Side-chain swaps in a minibinder for a DUF4034 domain-containing protein

The target is a DUF4034 domain-containing protein, with the sequence: MARDGAQPAYDPAGHDTALRSALQEVRAGRWMSMRILLEQTGSWSQWTRRTQVLAASAAGTDVVRAWLAEEPHSVAATVMHTRVVVERALRAHREGHPRTRELWLQAWHACDAATRAAPHDPVPWVCLLALARLDEGQRWEEHRMAPPEPMLPPGPWGLLAEAGKRDPYNREAHHRMLQFLYPRGDSERLAQAAGFAHWAAGSAPPGSALHMLPLYVRVERYRRSSARAAALDLHWVAEDATREAGQAFDSWFTLCPRDERSLPDLNHLAHALWGALRFREANQVFDALGPYWTPLPWACRTPGDGSARRAVEVFLQARARSRSAAGGRGRGERRGHARDRDRRHP

The starting binder is: MFFSFSSSSSLEKAAEALLKLLEKFDPDLLEEFLDFLSSDDDDDLIFFGFFDFFTNAFMSLRKSDVDSDEEDELFEFWIEAEIDTYF

Backbone model:
């Protein structure tokens, strides 16, 4: 109830309040809280996510350089430096920095050094996967390796395997592979990416975020589509889209630990279930998400001008519709059936 | 522009659109943006820090009743950056 009318919040830390506190300090140029947070991070899943989010805030500052200057042998500071220089290379490539290739090579060298400094950490390998997409000509042989299955496309499979040795089914590693496989520009030819997403989801154990990958390819198809609006609504009620949403709900959402549910995954699943008219399930995902919306996938539902206001309006409409269908109408009721013994509730 | 982004057309367009919106809707944030652009001797840190400033400023402007060509440009910039940064 406290979150039913809550205003949507854009907050990459989401439910991770310790991360939010560390981000405030990083934005102020202080690194001590980040060090303490990272020392207390107990899983590769949280480590991968926390270092990614911290680097997004640190990339525009000297905070990690200052940390390394004070603690030059800190493994965590070395991994954060790697994350920062990789984030900078991604920004340089996207935004056209005049020294993009130099920044890319510097990031690669930082990753390479971090694989030796932190030999059990998947993050340096995840970072190498992120850099692989920037090799647009695929000039480096490691970015065009043969896949493990003949029907999959070539790509940085060795890098994905090294990340997997350290953290099997690492979420970001597979998203970086997926991004590599998307065609450049506005091409709508997503068959290679879709093939990878389905293979990864089919190979993943129960509870893995990899079950979400097929839904990300569907959203990417939306973003690239010249046919908008009404045709796209029908897309999500189609049998295959509905099955993928249900499978992600059953194989990921109901089984994944609460502190491992990423905000993008919760947003993508709530959207897919709402689009499939599975409102009771969508409502459960909206409850877990709280106010922490992400611009995708909601931006894909605004025809014409992608607008943040319109994307938030779609989010709010979907949440309200899902809540109304799940319980607002029937809340007054039900409590006296045979298993109630429990029941009750009220 | 206050410094050279001569090879970065998408970031320059986003910065110009943000300036126009801040002039219209939030003069205090305009002063903060101008301070950001002029406060650091290292042009690379200004380049890399634009995303963080932009995100905070853009989310603040969304509370205003803004609906303009500049907002649409900023939204496209934000979506592309979001995809690279978070998934």
């Amino acid at each position: 109830m406290a979150r039913d009318g809550a205003q949507p919040a854009y907050d990459p830390a989401g439910h991770d309040t310790a991360l939010r506190s560390a981000l405030q300090e990083v934005r102020a140029g202080r690194w001590m809280s980040m060090r303490i947070l990272l020392e207390q991070t107990g899983s590769w899943s949280q480590w991968t996510r926390r270092t990614q989010v911290l680097a997004a805030s640190a990339a525009g500052t000297d905070v990690v350089r200052a940390w390394l200057a004070e603690e030059p042998h800190s493994v965590a500071a070395t991994v954060m430096h790697t994350r920062v220089v990789v984030e900078r290379a991604l920004r340089a490539h996207r935004e056209g920095h005049p020294r993009t290739r130099e920044l890319w090579l510097q990031a690669w060298h930082a990753c390479d050094a971090a694989t030796r400094a932190a030999p059990h950490d998947p993050v340096p390998w995840v970072c190498l996967l992120a850099l692989a997409r920037l090799d647009e000509g695929q000039r480096w042989e490691e970015h065009r390796m043969a896949p493990p299955e003949p029907m999959l496309p070539p790509g940085p499979w060795g890098l994905l395997a090294e990340a997997g040795k350290r953290d099997p089914y690492n979420r970001e590693a597979h998203h970086r592979m997926l991004q590599f496989l998307y065609p450049r520009g506005d091409s709508e030819r997503l068959a290679q990416a879709a093939g990878f997403a389905h293979w990864a989801a089919g190979s993943a154990p129960p509870g893995s975020a990899l079950h979400m990958l097929p839904l990300y390819v569907r959203v990417e198809r939306y973003r690239r589509s010249s046919a908008r609006a009404a045709a796209l609504d029908l897309h999500w009620v189609a049998e295959d889209a509905t099955r993928e949403a249900g499978q992600a709900f059953d194989s990921w959402f109901t089984l994944c630990p609460r502190d491992e549910r990423s905000l993008p995954d919760l947003n993508h699943l709530a959207h897919a279930l709402w689009g499939a008219l599975r409102f009771r399930e969508a409502n459960q995902v909206f409850d877990a998400l709280g106010p922490y919306w992400t611009p995708l996938p909601w931006a894909c539902r605004t025809p014409g001008d992608g607008s943040a206001r319109r994307a938030v309006e779609v989010f709010l409409q979907a949440r309200a519709r899902s809540r109304s269908a799940a319980g607002g109408r029937g809340r007054g009721e039900r409590r006296g059936h045979a298993r109630d013994r429990d029941r009750r509730h009220p | 522009m206050f410094f050279s982004f001569s090879s970065s057309s998408s970031l320059e367009k986003a910065a110009e659109a943000l300036l126009k919106l801040l002039e219209k809707f939030d003069p205090d944030l305009l002063e903060e943006f101008l301070d950001f652009l002029s406060s650091d001797d290292d042009d690379d840190l200004i380049f890399f820090g634009f995303f963080d400033f932009f995100t905070n400023a853009f989310m603040s402007l969304r509370k205003s009743d803004v609906d303009s060509d500049e907002e649409d440009e900023l939204f496209e910039f934000w979506i592309e950056a979001e995809i690279d940064t978070y998934f």

All structures and outcomes here come from computed predictions of the interface, and no affinity has been measured.

What do the binder swaps R62L and A81F do to the starting design, our first reference? R62 lies against target A308 and V312, and A81 only grazes target R94. The design comes out ahead in the prediction and becomes the reference. L62 rests on target A308 and R309, with a backbone hydrogen bond to the latter, while F81 reaches target R91. Removing a positive charge beside an arginine and adding an aromatic surface could both help.

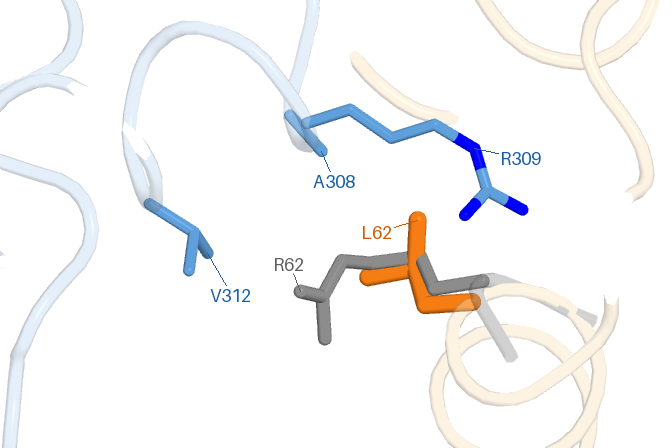
R62L near target A308, R309 and V312, with the old side chain gray, the new one orange and target residues blue. In every panel, a dashed line is a polar contact in that particular model; the discussion ignores those that don't recur across predictions.

How do V66E and D72R fare? V66 hydrogen-bonds through its backbone to target R309, and D72 hardly meets target S307. The prediction puts this design behind. E66 keeps the backbone bond and R72 touches target D305, but neither forms a salt bridge. Binder L61 and E71 lose contacts with R309, so that region may be unsettled.

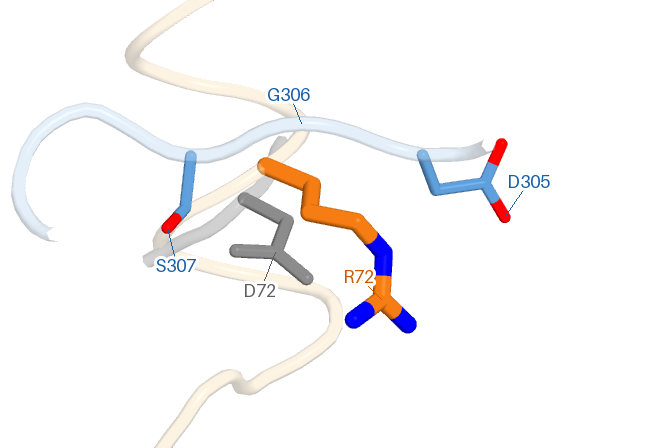
D72R with target D305, G306 and S307.

What about F51L with F77Y? F51 leans on target R91, and the backbone of F77 bonds to target R94. This pair falls behind the reference. L51 still touches R91, and Y77 hydrogen-bonds to target E95. A flat ring may cover arginine better than leucine does, though this design cannot separate the swaps.

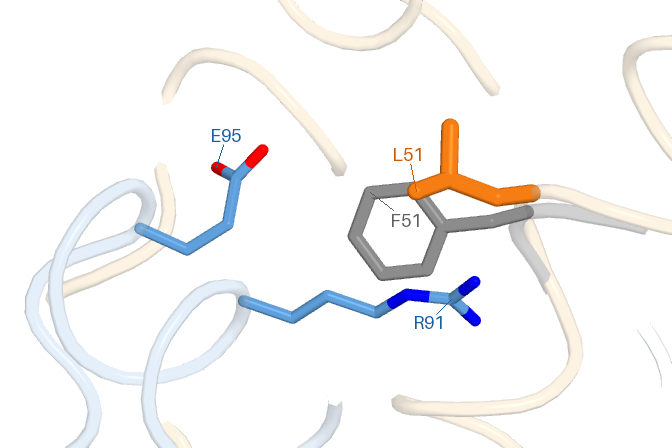
F51L with target R91 and E95.

And if F77Y is paired with E80D? Alongside F77's backbone bond to target R94, E80 touches that arginine and forms a salt bridge with target R223. The prediction is about level, so the reference stays. Y77 again bonds to target E95, and D80 bridges both arginines. Tyrosine seems tolerable here, which points to F51L as the earlier liability.

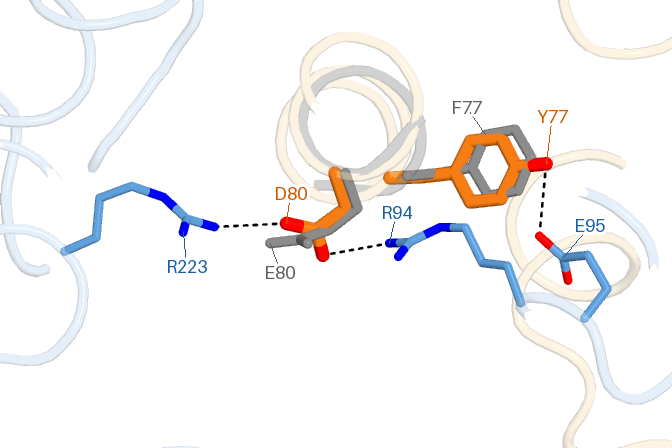
E80D and F77Y with target R94, E95 and R223.

What happens with D44S and L45I, neighbors in the binder's third helix? D44 has a hydrogen bond to target H97 and a salt bridge to target R99, while L45 touches target T61. The design comes out far behind. S44 holds no lasting contact, whereas I45 keeps T61 and adds target G60. Losing the carboxylate is the likelier cause, since neutral serine cannot replace its charge pairing.

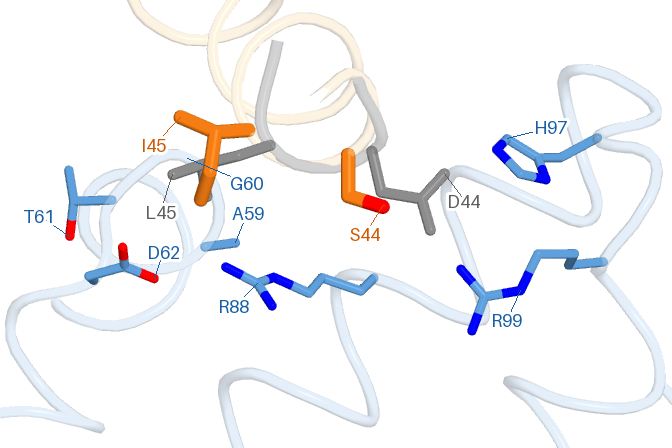
L45I and D44S with target A59, G60, T61, D62, R88, H97 and R99.

Where do L62Y and E82V lead? L62 sits against target A308 and R309, and E82 lies on target Y10 and P295, hydrogen-bonding to the tyrosine. They leave the design behind in the prediction. Y62 trades its contacts for target V312, and V82 retains only P295. Both positions give up a hydrogen bond, so either could be responsible.

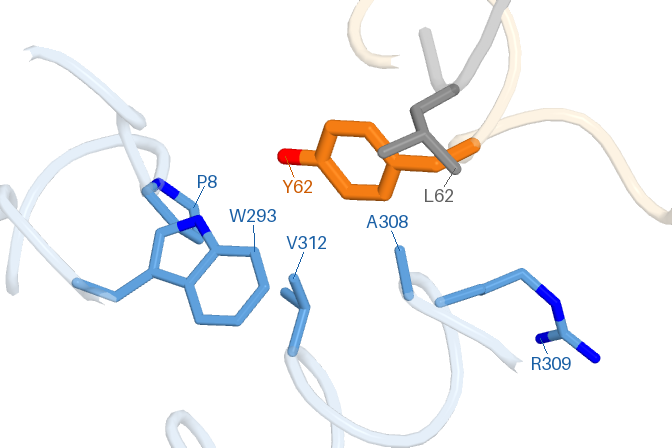
L62Y with target P8, W293, A308, R309 and V312.

Do E76D and F87L change the picture? E76 has no stable partner on the target, while the terminal F87 contacts target H175, R176 and Q179, with a backbone bond to target R171. The design finishes about even with the reference. D76 just brushes target D305. L87 preserves the old contacts and adds a backbone bond to target R49, suggesting that a ring is optional here.

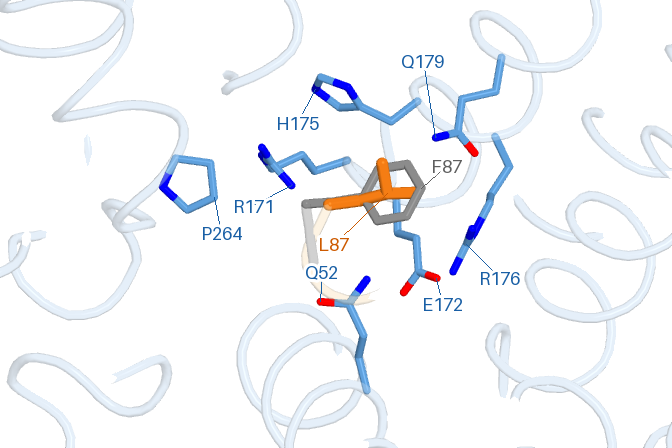
F87L with target Q52, R171, E172, H175, R176, Q179 and P264.

How does the combination of F48Q and I83F compare? F48 lies along target R88 and R91, and I83 touches target R223 and L296. In the prediction it lands behind. Q48 keeps a backbone bond to R91 and bonds to the backbone of R88, but no longer packs against R91. F83 shifts to target Q179, Y182 and E220. The new polar contacts may not repay the lost packing.

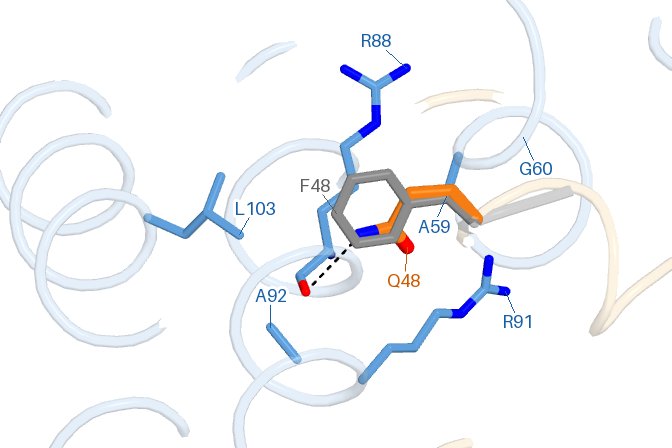
F48Q with target A59, G60, R88, R91, A92 and L103.

What comes of S10K and D65E? Binder S10 hydrogen-bonds to target E95, and D65 only skims target R309. Neither design pulls ahead of the other. K10 makes glancing contact with target R94 and E95, and E65 remains marginal. Opposite charges lie nearby but form no salt bridge, perhaps explaining the lack of gain.

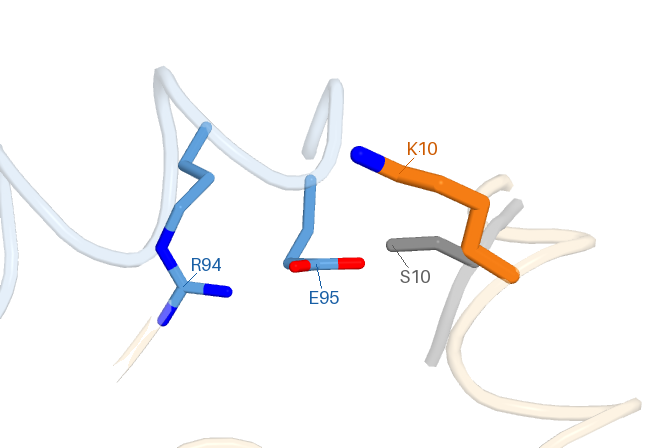
S10K with target R94 and E95.

What is the effect of L45F and F75S? L45 touches target T61, while F75 spreads across target A299, G306, S307 and A308. The result is roughly a tie. F45 adds target D62, and S75 keeps S307 and A308, hydrogen-bonding to the latter's backbone. That bond may offset the lost ring, or the swaps may cancel.

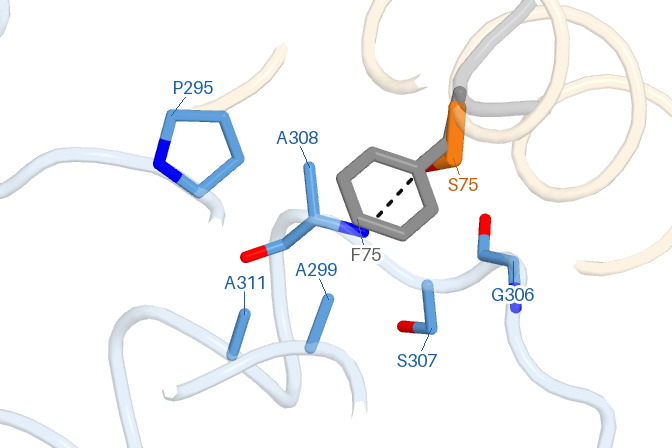
F75S with target P295, A299, G306, S307, A308 and A311.

How do S6Y and S10R perform? S6, in the binder's opening loop, has no persistent target contact, and S10 bonds to target E95. This design comes out ahead and replaces the reference. Y6 lies against target H97 and P98, rings that suit an aromatic partner. R10 makes the salt bridge to E95 that lysine did not, possibly through arginine's longer reach. Either swap may supply the gain.

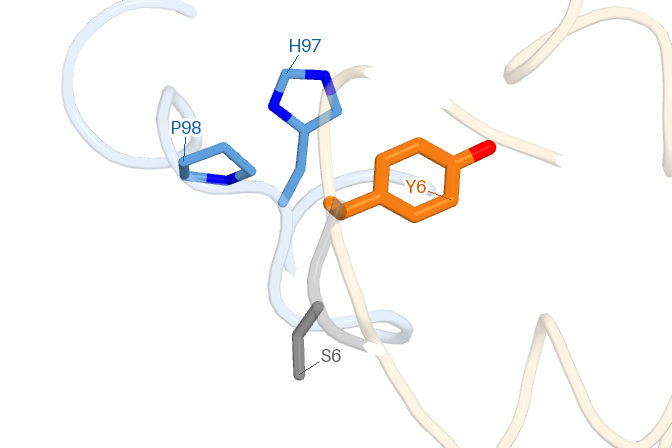
S6Y with target H97 and P98.

What follows from M59H and Y86F? M59 rests on target Y10, and Y86 on target P12, V53 and A56. The prediction places the pair behind the new reference. H59 keeps Y10, bonds to its backbone and adds target A9, while F86 retains the tyrosine's partners. These contacts offer no clear explanation.

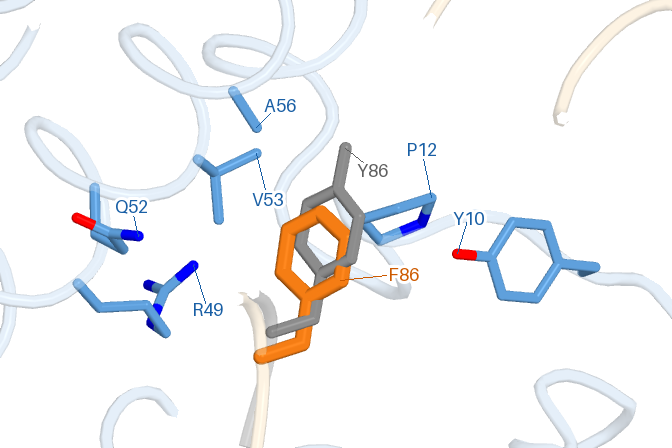
Y86F with target Y10, P12, R49, Q52, V53 and A56.

What if Y86F accompanies K63F instead? K63 has no regular target contact, and Y86 lies on target P12, V53 and A56. The design runs about level, and the reference is kept. F86 holds the same patch, while F63 reaches target P8, A9, W293 and V312. This suggests M59H caused the previous setback, unless F63 is masking a cost of Y86F.

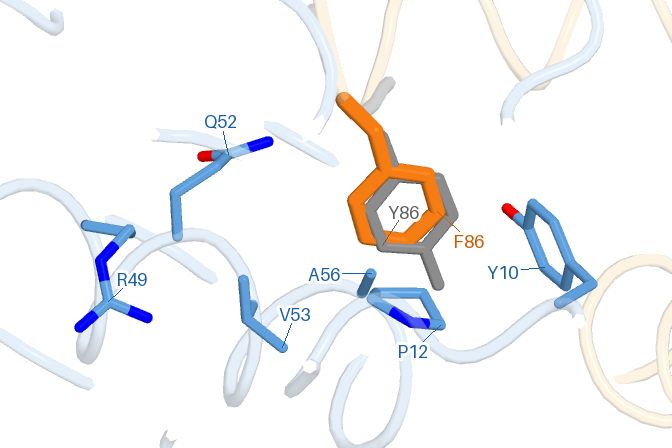
Y86F, here made alongside K63F, with target Y10, P12, R49, Q52, V53 and A56.

How do L45M and L61F turn out? L45 meets target T61, and the backbone of L61 bonds to target R309. The prediction is essentially unchanged. M45 extends to target R88, and F61 adds packing against R309. However, binder L62 loses its backbone bond to that arginine and E71 its salt bridge, so gains and losses may balance.

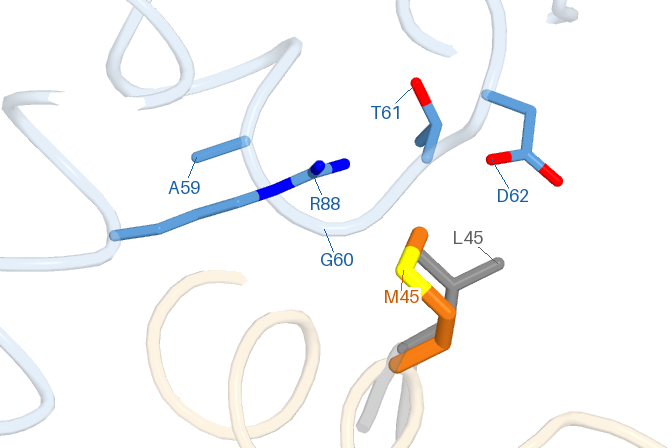
L45M with target A59, G60, T61, D62 and R88.

The best design carries R62L, A81F, S6Y and S10R. It comes out far ahead of the start, with a confidently predicted interface, and its sequence is: MFFSFYSSSRLEKAAEALLKLLEKFDPDLLEEFLDFLSSDDDDDLIFFGFFDFFTNAFMSLLKSDVDSDEEDELFEFWIEFEIDTYF

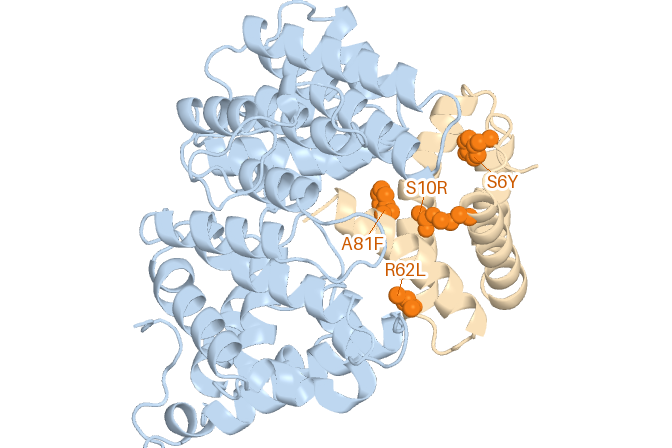
The final complex, with the target pale blue, the binder pale orange and side chains that differ from the start as orange spheres.

The predictions favor a binder that engages the target's stretch from R88 to R99 with both charges and rings: D44 for target H97 and R99, R10 for target E95, Y6 for target H97 and P98, and phenylalanines at 47, 48, 51 and 81 around target R91. Elsewhere they favor L62 and neighboring backbone bonds at target R309, M59 and E82 against target Y10, and a ring at 86 over target P12, V53 and A56. Binder positions 45, 75 and 87 appear more forgiving.

Because the swaps came in pairs, individual preferences remain inferences. The predictions argue most strongly against removing the acid at 44, and more tentatively against giving up the rings at 48 and 51, putting histidine at 59, or disturbing the contacts of 62 and 82. Extra contacts alone often bring no predicted gain.